# Design review: a minibinder for a Streptomyces WXG100 protein

The target is a WXG100 family type VII secretion target from Streptomyces.

Target sequence: MAIELTDELIKLEEAAIAEHTKVLAIQAGHGRPADGDGWTDAQHTAWQQQWDAWRTAAEAVQAAITAHAEATEQSRYEVERELKRKVRHPEPEGE

Starting binder sequence: SERKRKLKREVGEMFSDEFEALADYMGPSGKFSELSERNKATVRKMISDILALIRIAVSPEDFKLFLSML

The predicted pose of the binder on its target:
């Protein structure tokens, strides 16, 4: 039986991934805080703002997964796993 | 135990990106004791935030089990 997902869940996961990607981009652009001379105050602030944005998006997707799994009587673990798989490794589907 | 191994694997799979960001933040040494006090505070916040997400994602019993493995 295939796991059921909604467009809303997919969009929430995509948004959380986008925020996480921005966190990693800041880390790559500035270097690691422990490397070299470290980060400036402005770099720390920008990272903190992006981490918090990601946390907010991640909490939203986690809550939505729980609600969707309960509403459809699907396993929460399987819904989360399928959601991440679909969004991270999208495959063309026959129409 | 098999239960502990399964839980660690499932949490690691569900939150692999989050753990990757933490590891990247800490750098190749990974030594918490060598971080500045500011960076230690940041790492503690990252861990706390990740744990909060895990708590949403797993049962209360599995969360307690996960904490026991830290």
């Amino acid at each position: 039986m295939a796991i059921e997902l909604t467009d809303e869940l997919i969009k929430l996961e995509e948004a959380a991934i986008a925020e996480h990607t921005k966190v990693l981009a800041i880390q790559a652009g500035h270097g690691r805080p422990a490397d070299g001379d470290g980060w400036t105050d402005a770099q720390h602030t920008a990272w903190q703002q992006q981490w918090d944005a990601w946390r907010t998006a991640a909490e939203a997707v986690q809550a939505a997964i729980t609600a969707h799994a309960e509403a459809t009587e699907q396993s929460r673990y399987e819904v989360e796993r399928e959601l991440k798989r679909k969004v991270r490794h999208p495959e063309p589907e026959g129409e | 135990s098999e239960r502990k191994r399964k839980l660690k694997r499932e949490v690691g799979e569900m939150f692999s990106d989050e753990f990757e960001a933490l590891a990247d933040y800490m750098g190749p040494s990974g030594k918490f004791s060598e971080l500045s006090e500011r960076n230690k505070a940041t790492v503690r916040k990252m861990i706390s935030d990740i744990l909060a997400l895990i708590r949403i994602a797993v049962s209360p019993e599995d969360f307690k089990l996960f904490l026991s493995m830290l």

All structures and outcomes here are computed predictions, and none has been confirmed by experiment.

## Around target Trp54 and His44

With E18V, the binder may well bind the target much as before, according to the prediction. Binder Glu18, in helix 1, rests against target Trp54, and valine does the same, although binder Met14 loses touch with target Tyr77. The acidic group seems to add little here. The starting design remains the template, meaning the best design so far, on which the next variant is built.

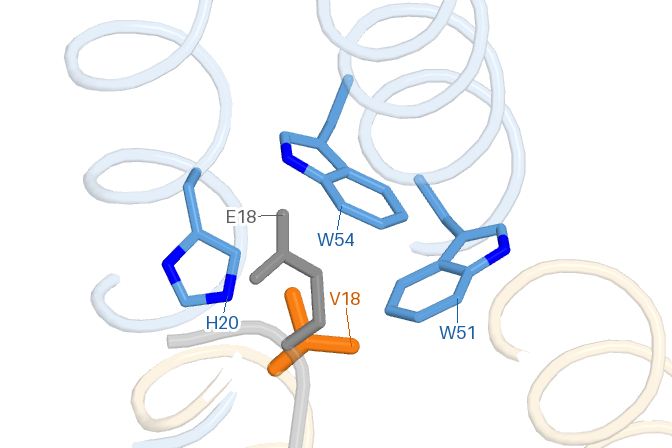
E18V beside target His20, Trp51 and Trp54, with the old side chain in gray, the new one in orange and target residues in blue. In every panel, a dashed line is a polar contact in that particular model; a bond that most other predictions lack is treated as absent in the text.

For this binder, N39G is predicted to help binding. Binder Asn39, in helix 2, only grazes target Pro33, Ala34 and His44, and glycine makes no lasting contact. The gains appear nearby: binder Leu35 reaches target Ala34, and binder Arg38 hydrogen-bonds to the backbone of target Trp39. Removing the side chain may let its neighbors settle against the target loop. N39G enters the template.

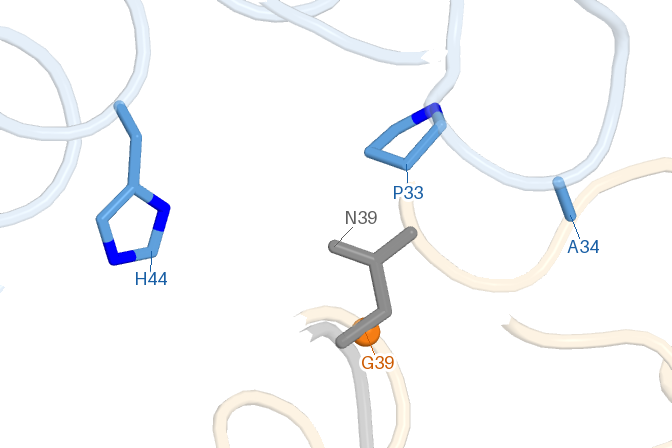
N39G with target Pro33, Ala34 and His44.

Bottom line on E13S/F15N/R38Q/M46F: much poorer predicted binding, with no reliable placement on the target. In the template, binder Glu13 hydrogen-bonds to target Tyr77, binder Phe15 lies against target Gln62, binder Arg38 forms a salt bridge with target Asp41, and binder Met46 sits against target Trp47 and Trp51. The swaps alter contact residues across both helices, so none can be blamed individually.

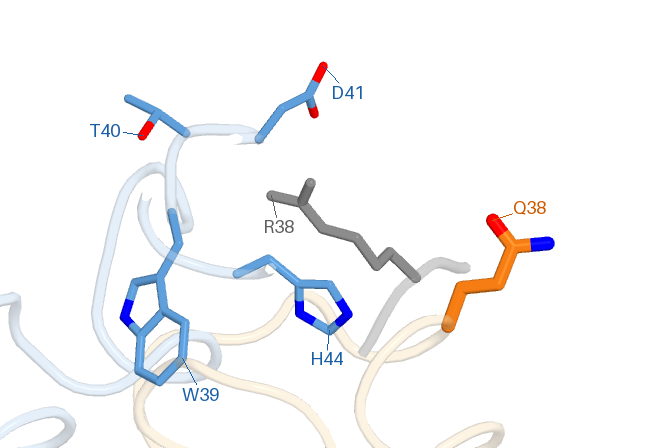
R38Q, with the variant laid onto the template's pose, near target Trp39, Asp41 and His44.

## Target Trp39, Trp47 and Trp51

If I had to sum up the prediction for Y25F in a word, it'd be worse. Binder Phe25 keeps the tyrosine's contacts with target Pro33 and Trp39. Binder Leu35 leaves target Ala34, while binder Leu53 gains target Trp54. The missing hydroxyl has no hydrogen bond to the target in this template, so the contacts offer no clear explanation.

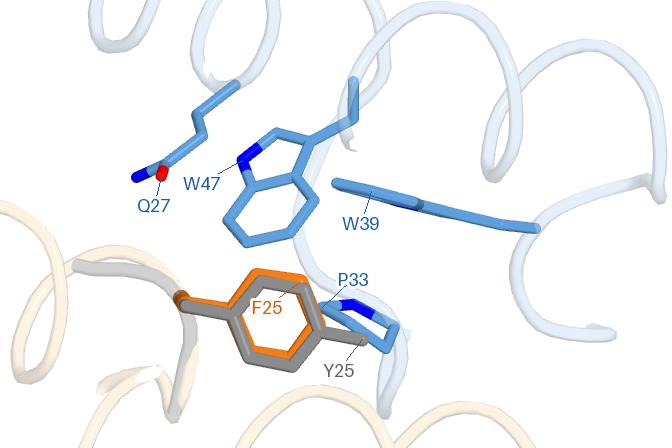
Y25F among target Gln27, Pro33, Trp39 and Trp47.

With M46W, the binder is expected to bind far less avidly. Like methionine, the new tryptophan in helix 2 touches target Trp47 and Trp51. Over in helix 1, however, binder Phe15 loses target Gln62, and binder Asp17 loses its packing and backbone hydrogen bond with target His20. A bulky, rigid ring probably fits this spot less well than a flexible chain and shifts the rest of the binder.

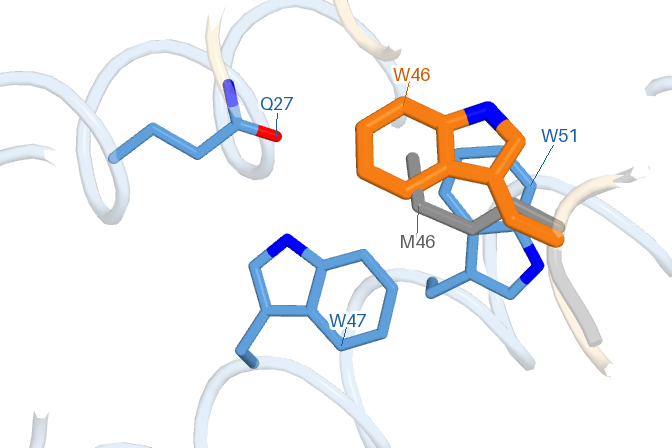
M46W with target Gln27, Trp47 and Trp51.

## Along helix 1, from target Tyr77 to Gln27

For this binder, E10Y/M14K/A21S/T42S hinders predicted binding. Binder Tyr10 and Ser42 keep their predecessors' contacts with target Tyr77 and Trp47, respectively. Binder Lys14 gives up target Tyr77 but gains a salt bridge to target Glu80 and a backbone hydrogen bond to target Lys84, and binder Ser21 adds a hydrogen bond to target His20. Among the changes elsewhere, binder Glu13 loses its hydrogen bond to target Tyr77. New polar contacts do not guarantee a gain, perhaps because polar groups must shed water to form them. No single swap is isolated.

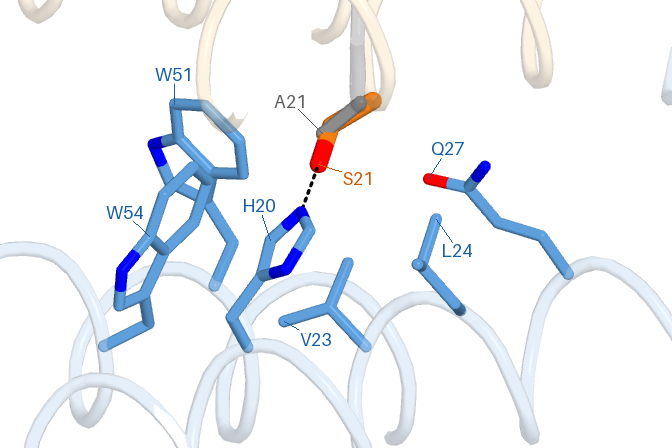
A21S near target His20, Gln27, Trp51 and Trp54.

## Target Asp41 and the neighboring loop

Bottom line on R38H: poorer binding in the model. Binder Arg38 pairs with target Asp41, hydrogen-bonds to the backbone of target Trp39 and leans on target His44. Histidine, shorter and mostly uncharged, only brushes Asp41 and His44. The position appears to need reach and a positive charge.

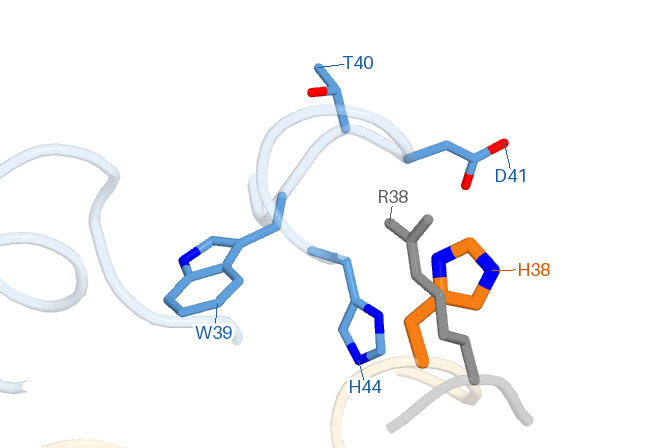
R38H facing target Trp39, Thr40, Asp41 and His44.

Summed up briefly, the prediction for E18I/Y25L/R38Y/D49W is far worse. No dependable complex emerges, so only the old contacts can be read. Besides replacing binder Arg38, the variant removes binder Asp49, which hydrogen-bonds to target Trp51 and forms a salt bridge with target Arg55. Losing these charge pairs is a plausible cause, but the helix 1 swaps, facing target Trp54, Pro33 and Trp39, may also contribute.

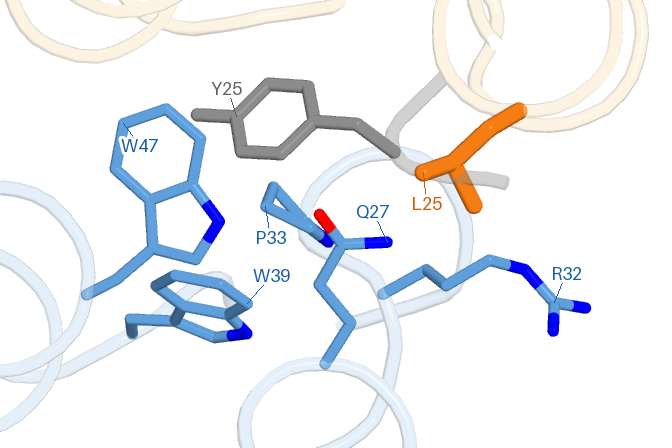
Y25L, with the variant laid onto the template's pose, near target Pro33, Trp39 and Trp47.

With Y25L alone, the binder is predicted to bind less avidly. Leucine keeps target Pro33 and Trp39 and adds target Gln27, yet binder Leu35 again leaves target Ala34. Y25F shows the same loss, which suggests that in this template position 25 affects how the binder sits against the loop.

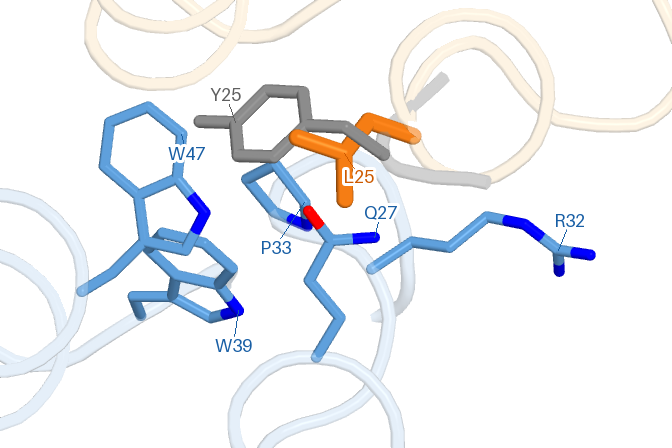
Y25L with target Gln27, Arg32, Pro33, Trp39 and Trp47.

For this binder, P28F is modelled as binding-neutral. Pro28, in a binder loop, skims target Arg32 and Asp35, and phenylalanine merely skims Arg32. The larger ring apparently finds little surface to cover, and the template keeps proline.

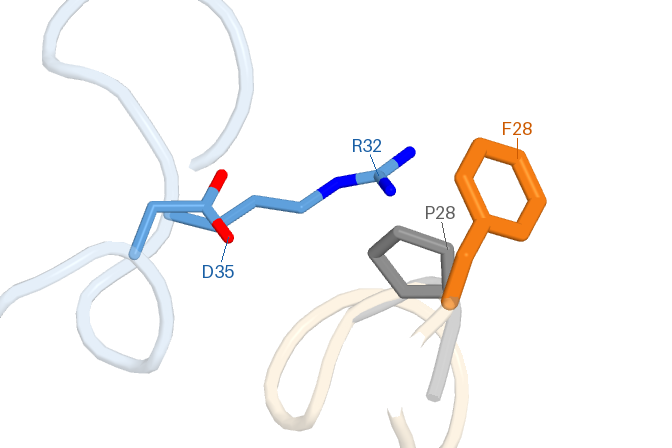
P28F near target Arg32 and Asp35.

## The tryptophan surface opposite helix 1

Bottom line on E18H: improved predicted binding. Where binder Glu18 meets target Trp54, histidine lies against both Trp51 and Trp54. Its flat ring plausibly spans the target's aromatic side chains in a way that glutamate and valine do not. Binder Tyr25 also gains a hydrogen bond to target His44, and the improvement comes despite lost backbone hydrogen bonds with target His20, Gln27 and Trp39. E18H joins N39G in the template.

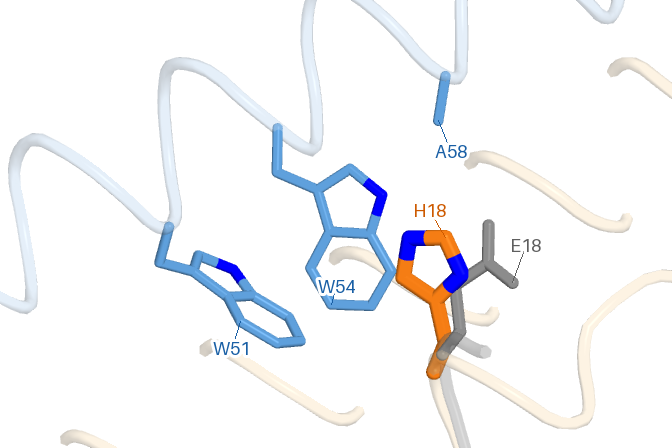
E18H with target Trp51, Trp54 and Ala58.

If I had to sum up the computed effect of Y25A in a word, it'd be neutral. Alanine keeps target Pro33 but gives up target His44 and Trp47. Binder Thr42 now reaches Pro33 too, while binder Asp24 loses its hydrogen bond to target Gln27. The contacts do not explain why alanine is tolerated when phenylalanine and leucine are not, though those swaps belong to an earlier template. Tyr25 stays.

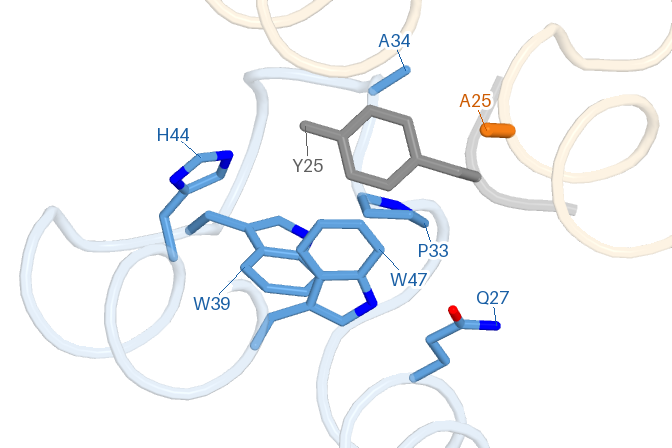
Y25A among target Pro33, Trp39, His44 and Trp47.

## Helix 2 at target Glu59

With A52Y, the modelled binder may well hold the target just as before. Binder Ala52 is hardly in contact with target Arg55, whereas tyrosine lies against target Glu59 and hydrogen-bonds to it. That bond may do little more than replace bonds to water. The swap is not carried forward.

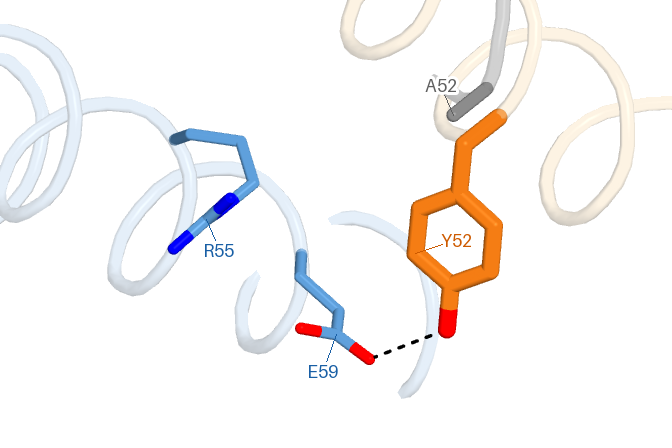
A52Y beside target Arg55 and Glu59.

For this binder, I56R is expected to be binding-neutral. Binder Ile56 touches target Glu59 and Gln62. Arginine keeps only Glu59 and forms no salt bridge with it, and binder Met14 loses its backbone hydrogen bond to target Lys84. Simply placing opposite charges near each other seems insufficient, and the template retains isoleucine.

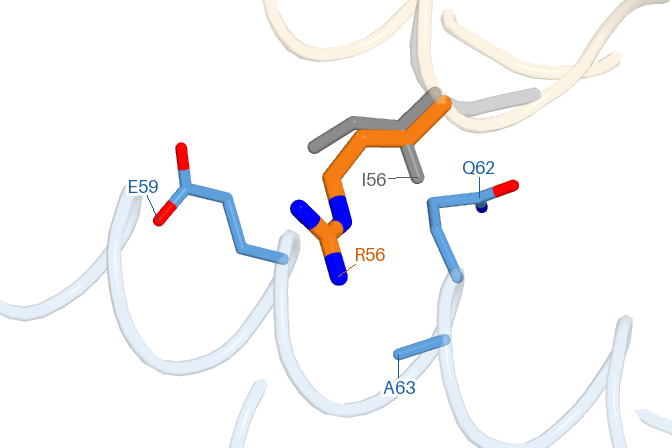
I56R with target Glu59, Gln62 and Ala63.

## Helix 1 at the target loop and Trp51

Bottom line on D24W/Y25F/G39N/A41K: improved binding, as computed. Binder Asp24 hydrogen-bonds to target Gln27 and forms a salt bridge with target Arg32. Tryptophan instead spreads across target Gln27, Gly31, Arg32, Pro33 and Trp39, with a backbone hydrogen bond to Arg32. Binder Phe25 loses target His44 and sits against target Pro33, Trp39 and Trp47.

In the binder's helix 2, the restored Asn39 only grazes the target, Lys41 makes no lasting contact, and Arg38 gains hydrogen bonds to target His44 and the Trp39 backbone. The broad indole at binder position 24 is the most visible change, but no variant isolates it, so the credit belongs to the set. All four swaps enter the template, even though Y25F and Asn39 are each disfavored in earlier settings.

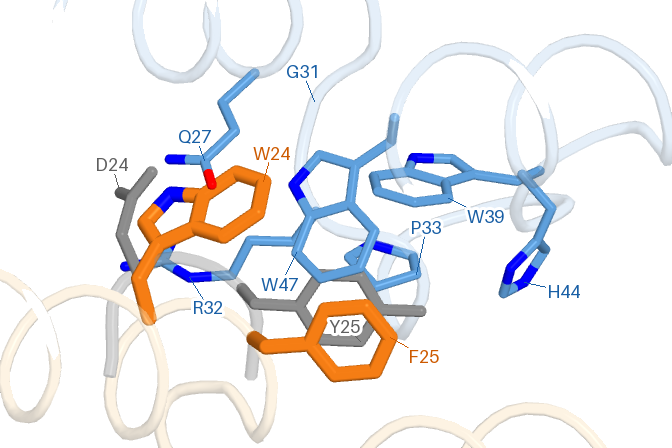
D24W and Y25F with target Gln27, Gly31, Arg32, Pro33, Trp39 and Trp47.

In short, the prediction for H18V is much worse. Valine keeps target Trp54 but loses target Trp51. Binder Asp17 also leaves target Trp54, and binder Trp24 leaves target Pro33, though it gains hydrogen bonds to the target backbone. Valine matches glutamate in the starting design yet falls far short of histidine here, which supports the idea that reaching both tryptophans matters.

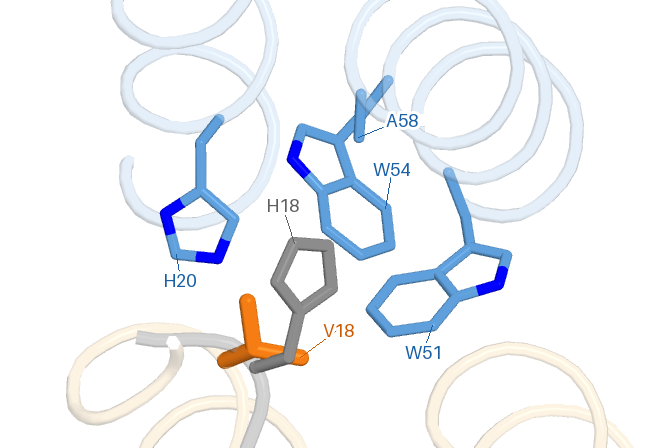
H18V near target His20, Trp51, Trp54 and Ala58.

## From target Arg76 across to Asp41

With A57N, the binder is predicted to bind much less avidly. Binder Ala57, near the end of helix 2, makes a backbone hydrogen bond to target Arg76. Asparagine hydrogen-bonds to target Gln62 and Arg76, but binder His18 loses target Trp51. The larger side chain may shift the binder enough to spoil a more valuable contact some distance away.

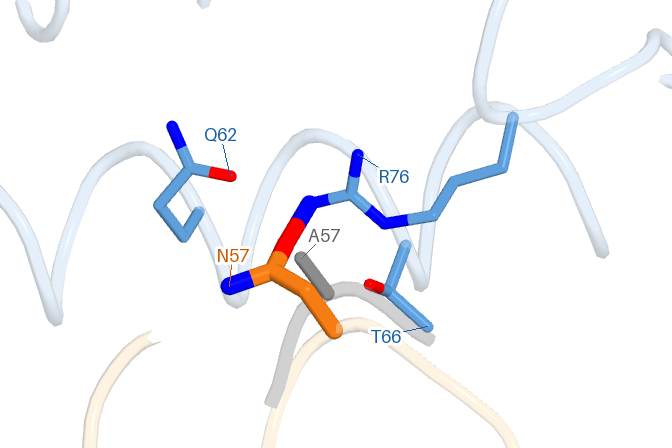
A57N with target Gln62, Thr66 and Arg76.

For this binder, H18Y/G27Q/N39L/I50N severely hinders predicted binding and leaves the bound arrangement uncertain. Of the binder residues replaced, only His18 has firm target contacts, with Trp51 and Trp54. Tyrosine might be too large there, or a polar asparagine in place of Ile50 might weaken the binder's own core. This variant cannot separate the causes.

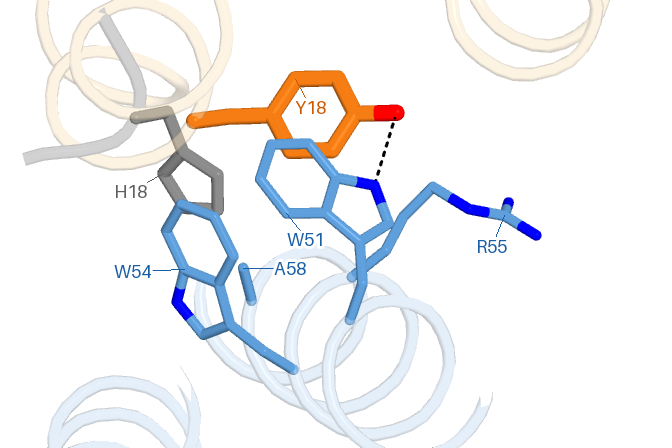
H18Y beside target Trp51, Trp54, Arg55 and Ala58.

Bottom line on R38K: predicted binding essentially unaffected. Lysine keeps the salt bridge with target Asp41 and the contact with target His44, while dropping arginine's hydrogen bonds. Taken with R38H, this suggests that a long, positive side chain matters more than those bonds. The template keeps Arg38.

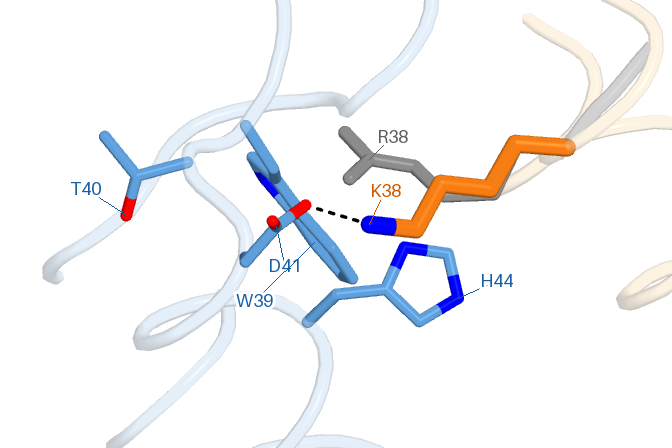
R38K facing target Trp39, Thr40, Asp41 and His44.

## The whole interface

The best design carries E18H/D24W/Y25F/A41K relative to the start, with position 39 back at asparagine. It is predicted to bind far better than the starting design, and its interface is modelled with confidence.

Final binder sequence: SERKRKLKREVGEMFSDHFEALAWFMGPSGKFSELSERNKKTVRKMISDILALIRIAVSPEDFKLFLSML

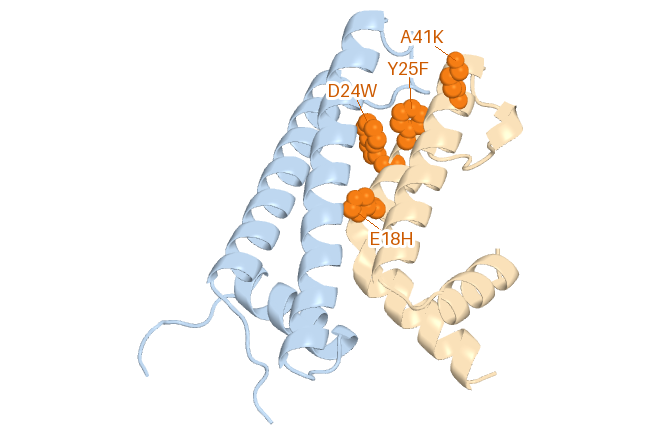
The final complex, with the target in pale blue, the binder in pale orange and side chains that differ from the start as orange spheres.

The predictions favor a binder that covers the target's tryptophans with closely fitting side chains. The best-supported choice is histidine at binder position 18, spanning target Trp51 and Trp54, along with a flexible methionine at 46 against target Trp47 and Trp51. At the target loop around Pro33, they favor binder Trp24 and Phe25 as part of a combined change, and the preference at 25 appears to depend on the surrounding sequence.

Along helix 2, they favor arginine or lysine at 38 to pair with target Asp41, and a small alanine at 57 beside target Arg76. Binder Asp49, which meets target Trp51 and Arg55, looks worth keeping, although it is never swapped alone.

They disfavor tryptophan at binder position 46, histidine at 38, asparagine at 57 and valine in place of His18, while the larger side chains tried at 28, 52 and 56 bring no predicted gain. Added hydrogen bonds are a poor guide on this target, especially when they come at the expense of packing against Trp51.